Side-chain swaps in an antibody against a DUF2116 family Zn-ribbon domain-containing protein

The target is a DUF2116 family Zn-ribbon domain-containing protein, with this sequence: MSTEERTCLECDTPLRGRMDQKFCSDQCRNSYHNRMNSDANKLMRNINNALRKNRRILAELNPDGKARVRRDVLARKGFNFNYYTNIYQTKSGTTYYFCYDQGYIISDEKYFTLVKKEEYID

The starting antibody Fv, numbered sequentially along each chain (H: for heavy, L: for light, target residues unprefixed), is: VH: EVKLVESGGDLVKPGGSLKLSCAASGFTFSDYGMSWVRQTPDKRLEWVATIDYDGSDKYYPDSVKGRFTISRDNAKNTLYLQIDSLKSEDTAIYFCARLYTMTYIAYWGQGTSVTVSS VL: DIVMTQSPATLSVTPGDRVSLSCRASQTIEDWLHWYQQKSHESPRLLIKFASTLQSGIPSRFSGSGSGSDFTLSINSVEPEDVGVYYCQNSDSLLQTFGGGTKLEIK

Predicted structure:
Amino acid sequence: MSTEERTCLECDTPLRGRMDQKFCSDQCRNSYHNRMNSDANKLMRNINNALRKNRRILAELNPDGKARVRRDVLARKGFNFNYYTNIYQTKSGTTYYFCYDQGYIISDEKYFTLVKKEEYID
Amino acid sequence: EVKLVESGGDLVKPGGSLKLSCAASGFTFSDYGMSWVRQTPDKRLEWVATIDYDGSDKYYPDSVKGRFTISRDNAKNTLYLQIDSLKSEDTAIYFCARLYTMTYIAYWGQGTSVTVSS
Amino acid sequence: DIVMTQSPATLSVTPGDRVSLSCRASQTIEDWLHWYQQKSHESPRLLIKFASTLQSGIPSRFSGSGSGSDFTLSINSVEPEDVGVYYCQNSDSLLQTFGGGTKLEIK
Repeated sequence: MSTEERTCLECDTPLRGRMDQKFCSDQCRNSYHNRMNSDANKLMRNINNALRKNRRILAELNPDGKARVRRDVLARKGFNFNYYTNIYQTKSGTTYYFCYDQGYIISDEKYFTLVKKEEYID
Repeated sequence: EVKLVESGGDLVKPGGSLKLSCAASGFTFSDYGMSWVRQTPDKRLEWVATIDYDGSDKYYPDSVKGRFTISRDNAKNTLYLQIDSLKSEDTAIYFCARLYTMTYIAYWGQGTSVTVSS
Repeated sequence: DIVMTQSPATLSVTPGDRVSLSCRASQTIEDWLHWYQQKSHESPRLLIKFASTLQSGIPSRFSGSGSGSDFTLSINSVEPEDVGVYYCQNSDSLLQTFGGGTKLEIK
């Protein structure tokens, strides 16, 4: 027995098997892996929810398919500037950011130009 | 019903000053950018000032920069245009305009007449 | 500054004619182009936004086309109440410019 006790990663029960053993049972191994997969799914759901909210905000502010709005209007509505689904860069260096079919470019230090992608997922 | 009512137009001498007002009603004034557009006697339209919804940014063409000052009082639902160092070419009908998202003009006022004459 | 040039200056037509009014920008403005109508003794009103989108309440005989630097307002069957001056407006930036206008008359 080592001076430092090895324990199960899920239930903390002392381990008596091979030195590479990480779980005291198949049940603890399955529970550990199921919990880790649930955490990953929660992260993806949270990001998807932020992206859906971003899309809704852009669509609300851009009924005509083009608009020019202040950055702080987006911020006040809870827009998350860290999340978008894709970008598109023009030859002139303009970067378009999209939350699905609703997009924006940073026109200057205060204003965003809102655009709508007329192509949808094929 | 959106209403924009301009006032303060007058007959003035060159070098003088004038302050135009636009009373807004029928909408939440503080949500919208606003412009002044003038129509000269030859029927040309000239944009002369834009102000964003909170008044923090103001834009002018070079032809009036330094002489024209746009301002707003969101508590009074009123847009203003201060015109200094008046010139004969400032003779026009001045329209108050409500913008859609700092782009096109969705609503125009009826205008107020400014005449600059010696 | 972007210069907006409209042609012709005056257009005299007969009711029922199909007409086209031209607006040209001195540089590309994509589709940030709007059309206004001003009848005698009235304020301008919005007809077309973003080059081709008809404003709510405007008769379907009006249409807009073009992008980049060349734009057209079309009336497919002119009516007597269409008499007035038509203006194009650039909003590609926060600095806006108008064309010189086209006067539409009935002969």

All structures and binding outcomes here come from a prediction model, and none has been measured.

The first step is H:D52→N in CDR-H2, where the aspartate forms a salt bridge with target R70. The modelled interface deteriorates sharply, and the starting design remains the current lead. The model cannot place the variant on the target with confidence. Asparagine is nearly the same size and shape as aspartate but is uncharged, which suggests that R70 needs a negative partner here.

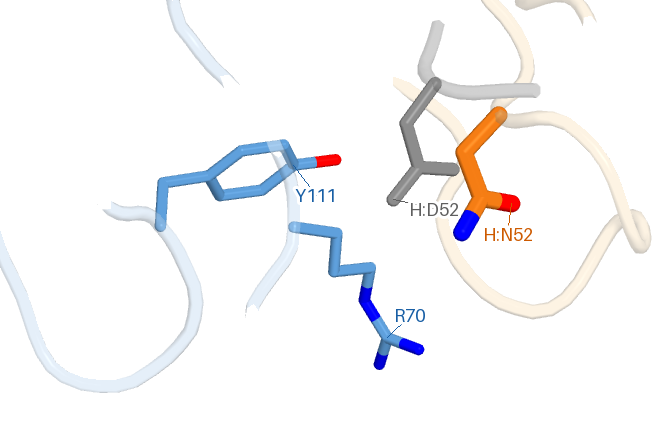
H:D52→N near target R70 and Y111, with the old side chain in gray, the new one in orange and the target's residues in blue. These views use one predicted model apiece and draw its polar contacts as dashes; the text counts only contacts that most of the models share.

Step two combines H:Y53→F, H:D57→S and L:L94→W. In CDR-H2, the tyrosine rests against R70 and V73 and hydrogen bonds to D72 and R76, while the aspartate lies against K110 and pairs with its charge. The leucine, in CDR-L3, contacts R68 and Y111. Together the swaps are predicted to be beneficial, and all three enter the current lead. H:F53 keeps the packing without the hydrogen bonds, H:S57 hydrogen bonds to K110, and L:W94 takes over the leucine's partners. L:W32 now reaches R68 too. More aromatic surface around that arginine may help, but no single swap can be given the credit.

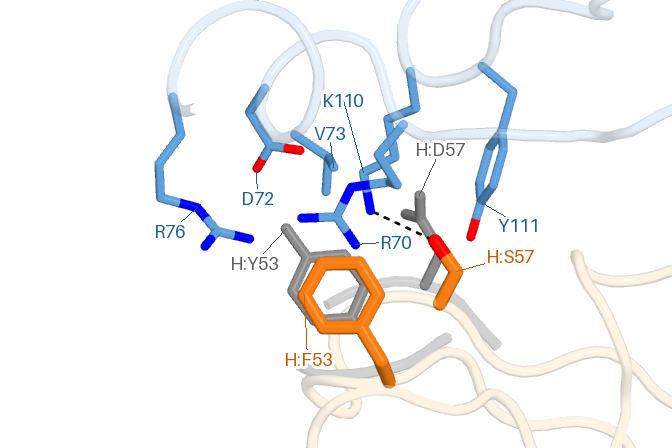
H:Y53→F and H:D57→S with target R70, D72, V73, R76, K110 and Y111.

Next, L:E30→D shortens a CDR-L1 side chain that makes a salt bridge with K66. The swap is predicted to be neutral and is not kept. The aspartate has no lasting contact with the target, so this bridge seems dispensable, perhaps because neighbouring L:D31 also pairs with K66.

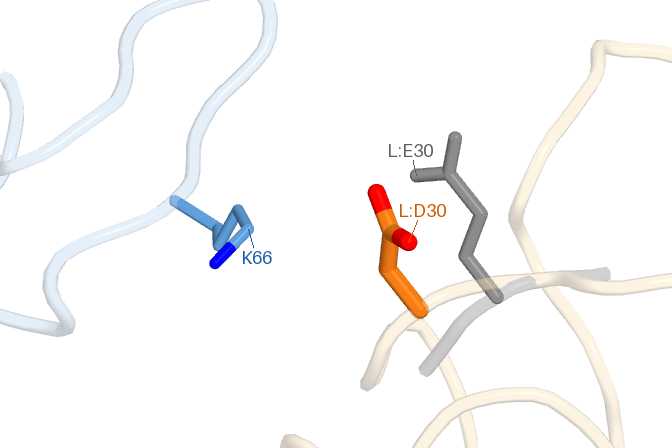
L:E30→D beside target K66.

In CDR-H3, H:Y100→R replaces a ring that leans on P63 in a target loop. By the model, the variant is about as likely to bind as the current lead, which stays. The arginine gives up the proline and forms a salt bridge with D64, apparently trading one contact for another of similar worth.

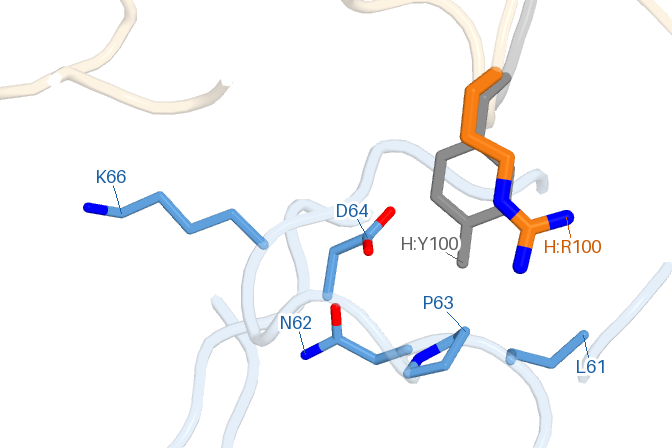
H:Y100→R near target P63, D64 and K66.

Step five is L:D92→S in CDR-L3, at a residue that hydrogen bonds to R68 through its backbone. The modelled interface improves, and the serine is carried forward. The backbone bond persists, while L:D31 loses its packing against K66. These contacts do not explain the gain. One possibility is that burying a carboxylate without a salt bridge carries a cost that a small neutral side chain avoids.

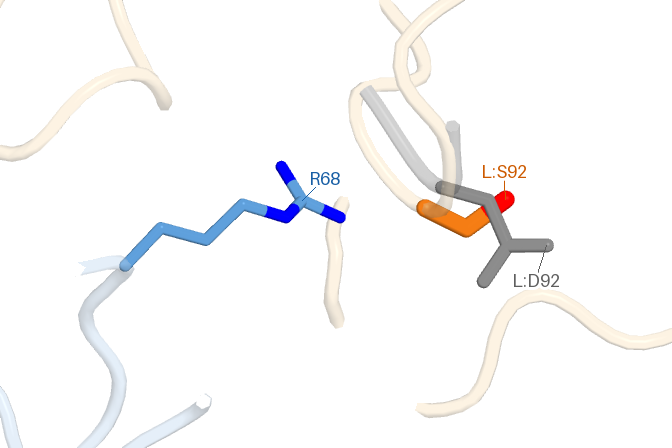
L:D92→S beside target R68.

Back in CDR-H2, H:S56→D alters a serine that hydrogen bonds to R70 and K110, reaching the latter through the backbone as well. This is predicted to be tolerated but brings no gain, so the serine stays. A salt bridge to K110 replaces those bonds, and L:D31 settles against K66 again. The new charge pair probably just repays what is lost.

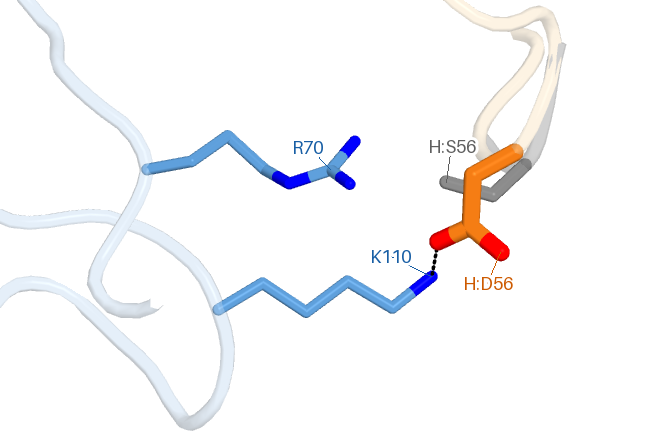
H:S56→D with target R70 and K110.

L:F50→D takes away a CDR-L2 ring that lies against both D64 and K66. The swap is predicted to be strongly deleterious and is dropped. The aspartate still touches K66 but forms no salt bridge, and neither it, L:K49 nor H:Y104 packs against D64. H:Y100 shifts from P63 to D64, and H:T101 and L:W94 gain hydrogen bonds to the R68 backbone and D108 respectively. Losing the ring and placing an acid near acidic D64 probably unsettles this side of the interface.

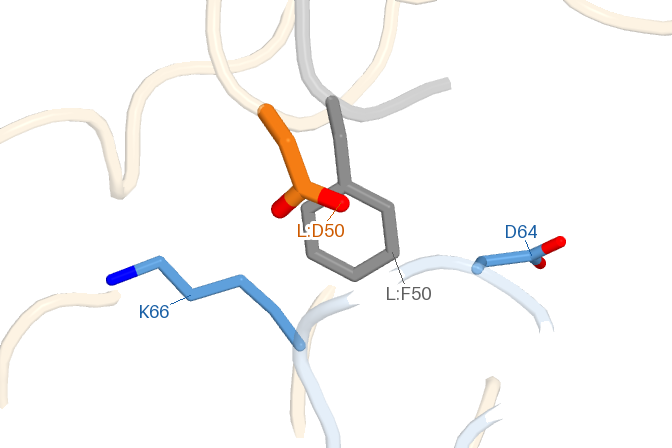
L:F50→D with target D64 and K66.

Step eight, H:D54→H, changes the other CDR-H2 aspartate that forms a salt bridge with R70. By the model the variant is far less likely to bind, and it is set aside. No reliable binding arrangement emerges. Histidine is bulkier and mostly uncharged, so either crowding or the missing charge could be responsible.

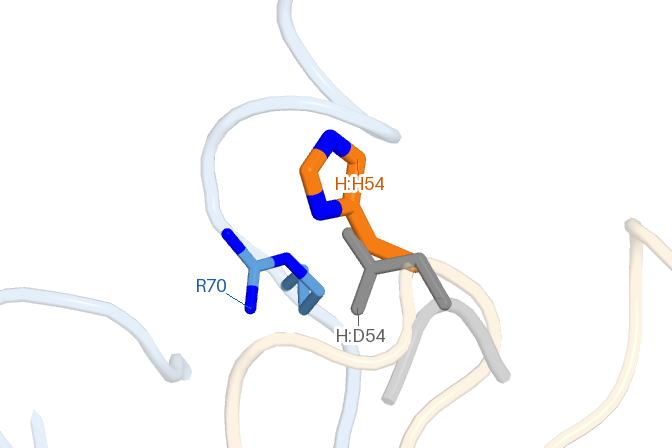
H:D54→H beside target R70.

H:T101→W enlarges a CDR-H3 residue that sits against A67 and makes a backbone-to-backbone hydrogen bond with R68, along a target strand. The modelled interface deteriorates badly, and the threonine stays. Yet the tryptophan keeps both interactions, adds packing against target L61 and V69, and hydrogen bonds to the backbone of target L61. Meanwhile H:Y104 stops packing on D64 and H:Y100 moves onto it. The large ring may be accommodated only by distorting the loop, so extra contacts need not mean a better fit.

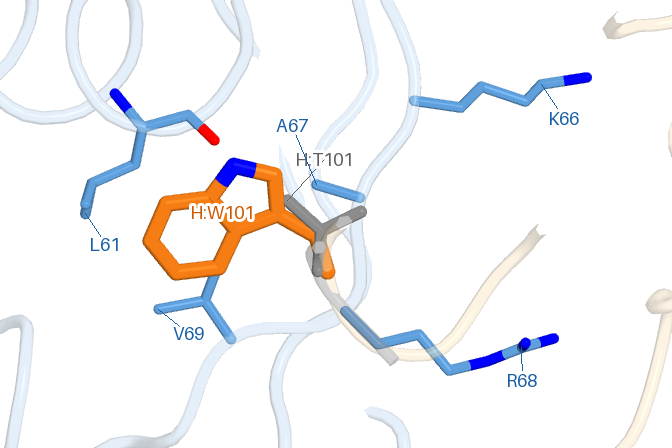
H:T101→W with target L61, A67, R68 and V69.

Step ten brings together H:D52→E, H:Y104→F and L:E30→R. In the current lead, H:D52 pairs with R70 and hydrogen bonds to Y111, H:Y104 in CDR-H3 both packs on D64 and hydrogen bonds to it, and L:E30 only grazes K66. The combination is predicted to be very damaging, and none of it is kept. H:E52 retains its partners, adding a salt bridge to K110 and packing on Y111, but H:S56 loses its backbone bond to K110. H:F104 hardly reaches D64, and L:R30 makes no persistent contact. The longer acid, the missing hydroxyl and a positive charge near K66 are all plausible causes that this step cannot separate.

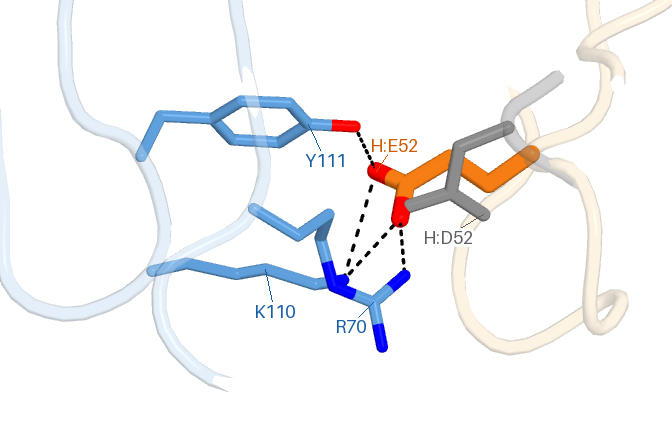
H:D52→E with target R70, K110 and Y111.

H:A106→D changes a CDR-H3 alanine that has no regular contact with the target. The swap is predicted to be advantageous and joins the current lead. The aspartate does not engage the target either, so the contacts offer no explanation. It might support the loop's conformation or complement a largely basic target surface from a distance.

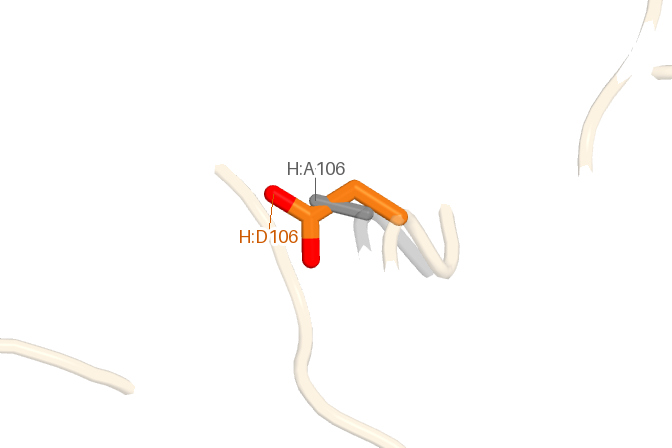
H:A106→D, with no target residue close enough to draw.

H:K58→T, in CDR-H2, also replaces a residue with no consistent target partner. The modelled interface is essentially unchanged, and the lysine is retained. The threonine likewise stays clear of the target, so removing this positive charge seems to matter little.

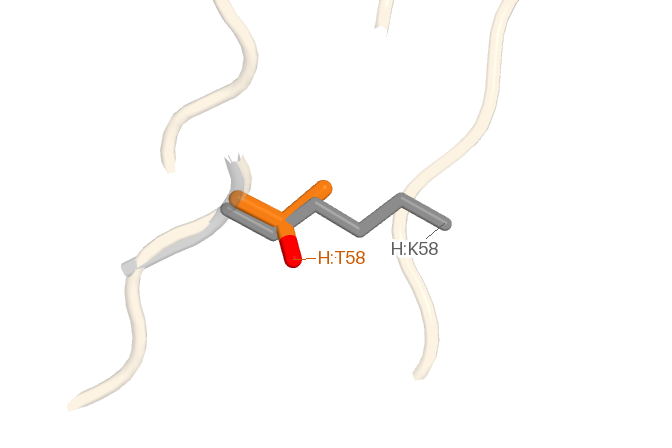
H:K58→T, with no target residue near enough to be shown.

Step thirteen makes three light-chain swaps, L:W32→D, L:S92→R and L:W94→Q. L:W32, in CDR-L1, lies against K66, R68 and T113, L:S92 makes its backbone bond to R68, and L:W94 covers R68 and Y111. The result is far less likely to bind, by the model, and is discarded. Its position on the target is too uncertain to read contacts from. Stripping both rings from R68 while adding a positive charge nearby is a likely cause, though the share of each swap is unknown.

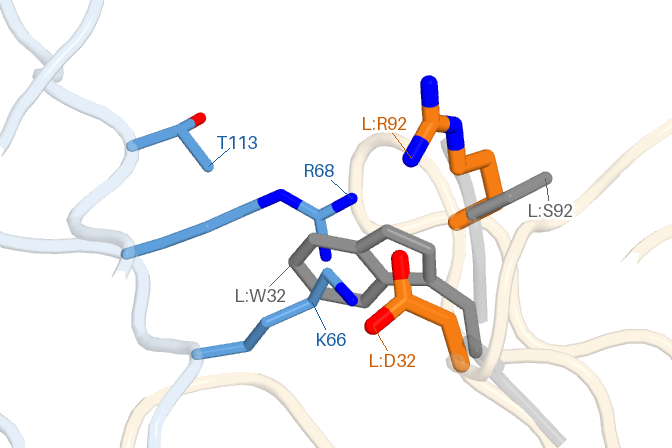
L:W32→D and L:S92→R, laid onto the earlier design's pose, with target K66, R68 and T113.

The next step combines H:S56→D, H:T101→K and L:W94→I. The serine hydrogen bonds to R70 and K110, the threonine contacts A67 and the R68 backbone, and the tryptophan packs on R68 and Y111. The modelled interface deteriorates, and the current lead stands. H:D56 bridges to both R70 and K110, H:K101 keeps the threonine's contacts, and L:I94 touches only Y111. H:Y104 lets go of D64, and H:Y100 leaves P63 to take its place, resembling the shift seen with tryptophan at H:101. Since H:S56→D was neutral alone in an earlier lead, suspicion falls on the long lysine, the reduced cover for R68, or both.

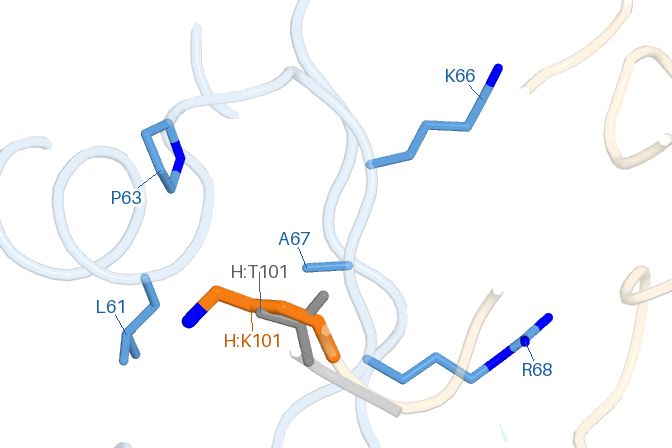
H:T101→K with target P63, K66, A67 and R68.

H:S56→E, H:S57→R and L:D31→V come together in step fifteen. Both serines hydrogen bond to K110, H:S56 also bonds to R70, and L:D31 forms a salt bridge with K66. The set is predicted to be highly deleterious and is not adopted. H:E56 pairs with K110 but loses R70. H:R57 finds a salt bridge with D108, yet presses its positive charge close to K110. L:V31 merely packs against K66, and H:T103 loses its contact with A67. Repulsion at one lysine and a lost charge partner at the other could both contribute.

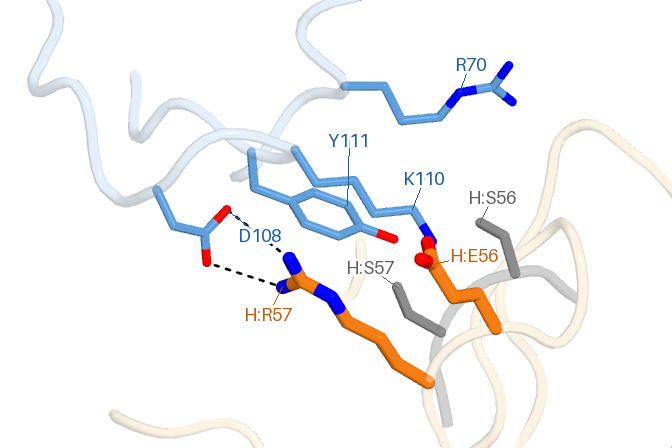
H:S56→E and H:S57→R with target R70, D108, K110 and Y111.

H:D54→G removes the side chain from one of the aspartates paired with R70. The swap is predicted to be severely damaging and is left out. As with histidine, the model finds no dependable placement on the target. Glycine cannot crowd anything, so the lost carboxylate is the simplest explanation for both results, although added loop flexibility may also count here.

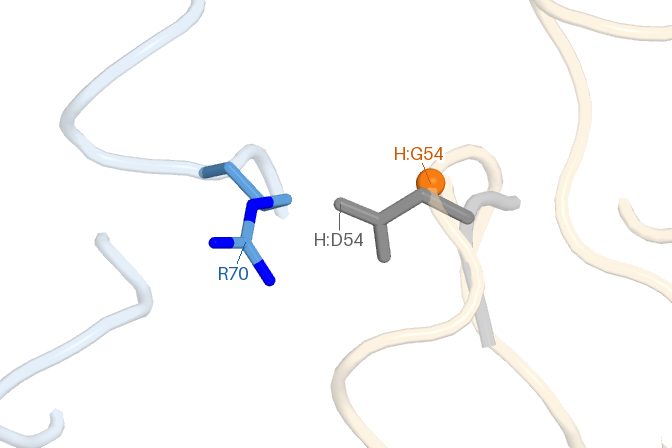
H:D54→G beside target R70.

The best design overall is the lead from step eleven, carrying H:Y53→F, H:D57→S, H:A106→D, L:D92→S and L:L94→W. By the model it is far more likely to bind than the starting antibody, though confidence in its interface is only moderate.

Its sequence is: VH: EVKLVESGGDLVKPGGSLKLSCAASGFTFSDYGMSWVRQTPDKRLEWVATIDFDGSSKYYPDSVKGRFTISRDNAKNTLYLQIDSLKSEDTAIYFCARLYTMTYIDYWGQGTSVTVSS VL: DIVMTQSPATLSVTPGDRVSLSCRASQTIEDWLHWYQQKSHESPRLLIKFASTLQSGIPSRFSGSGSGSDFTLSINSVEPEDVGVYYCQNSSSWLQTFGGGTKLEIK

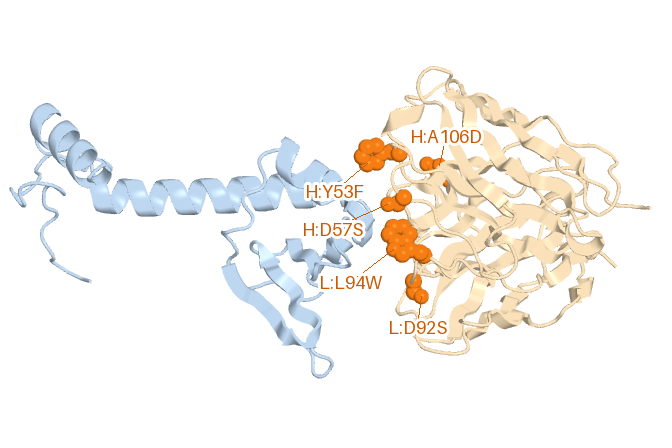
The whole final complex, with the target in pale blue, the binder in pale orange and the side chains that differ from the start as orange spheres.

Against this target, the predictions most clearly favor aspartates at both H:52 and H:54 to meet R70, and an aromatic ring at L:50 against D64 and K66. Along the strand carrying R68, they favor a compact threonine at H:101 and a serine at L:92, both bonding through the backbone. Aspartate at H:106 helps in the model without a direct contact. With less certainty, because these positions changed only in groups, they favor tryptophans at L:32 and L:94 around R68, phenylalanine at H:53 against R70 and V73, serine at H:57 beside K110, tyrosine at H:104 for D64 and an acid at L:31 for K66.

There is some latitude at H:56, H:58, H:100 and L:30, where the single swaps tried change little. What the predictions disfavor is removing either acid from R70, exchanging the L:50 ring for an acid, putting bulk at H:101 and, probably, adding positive charge beside K66, R68 or K110.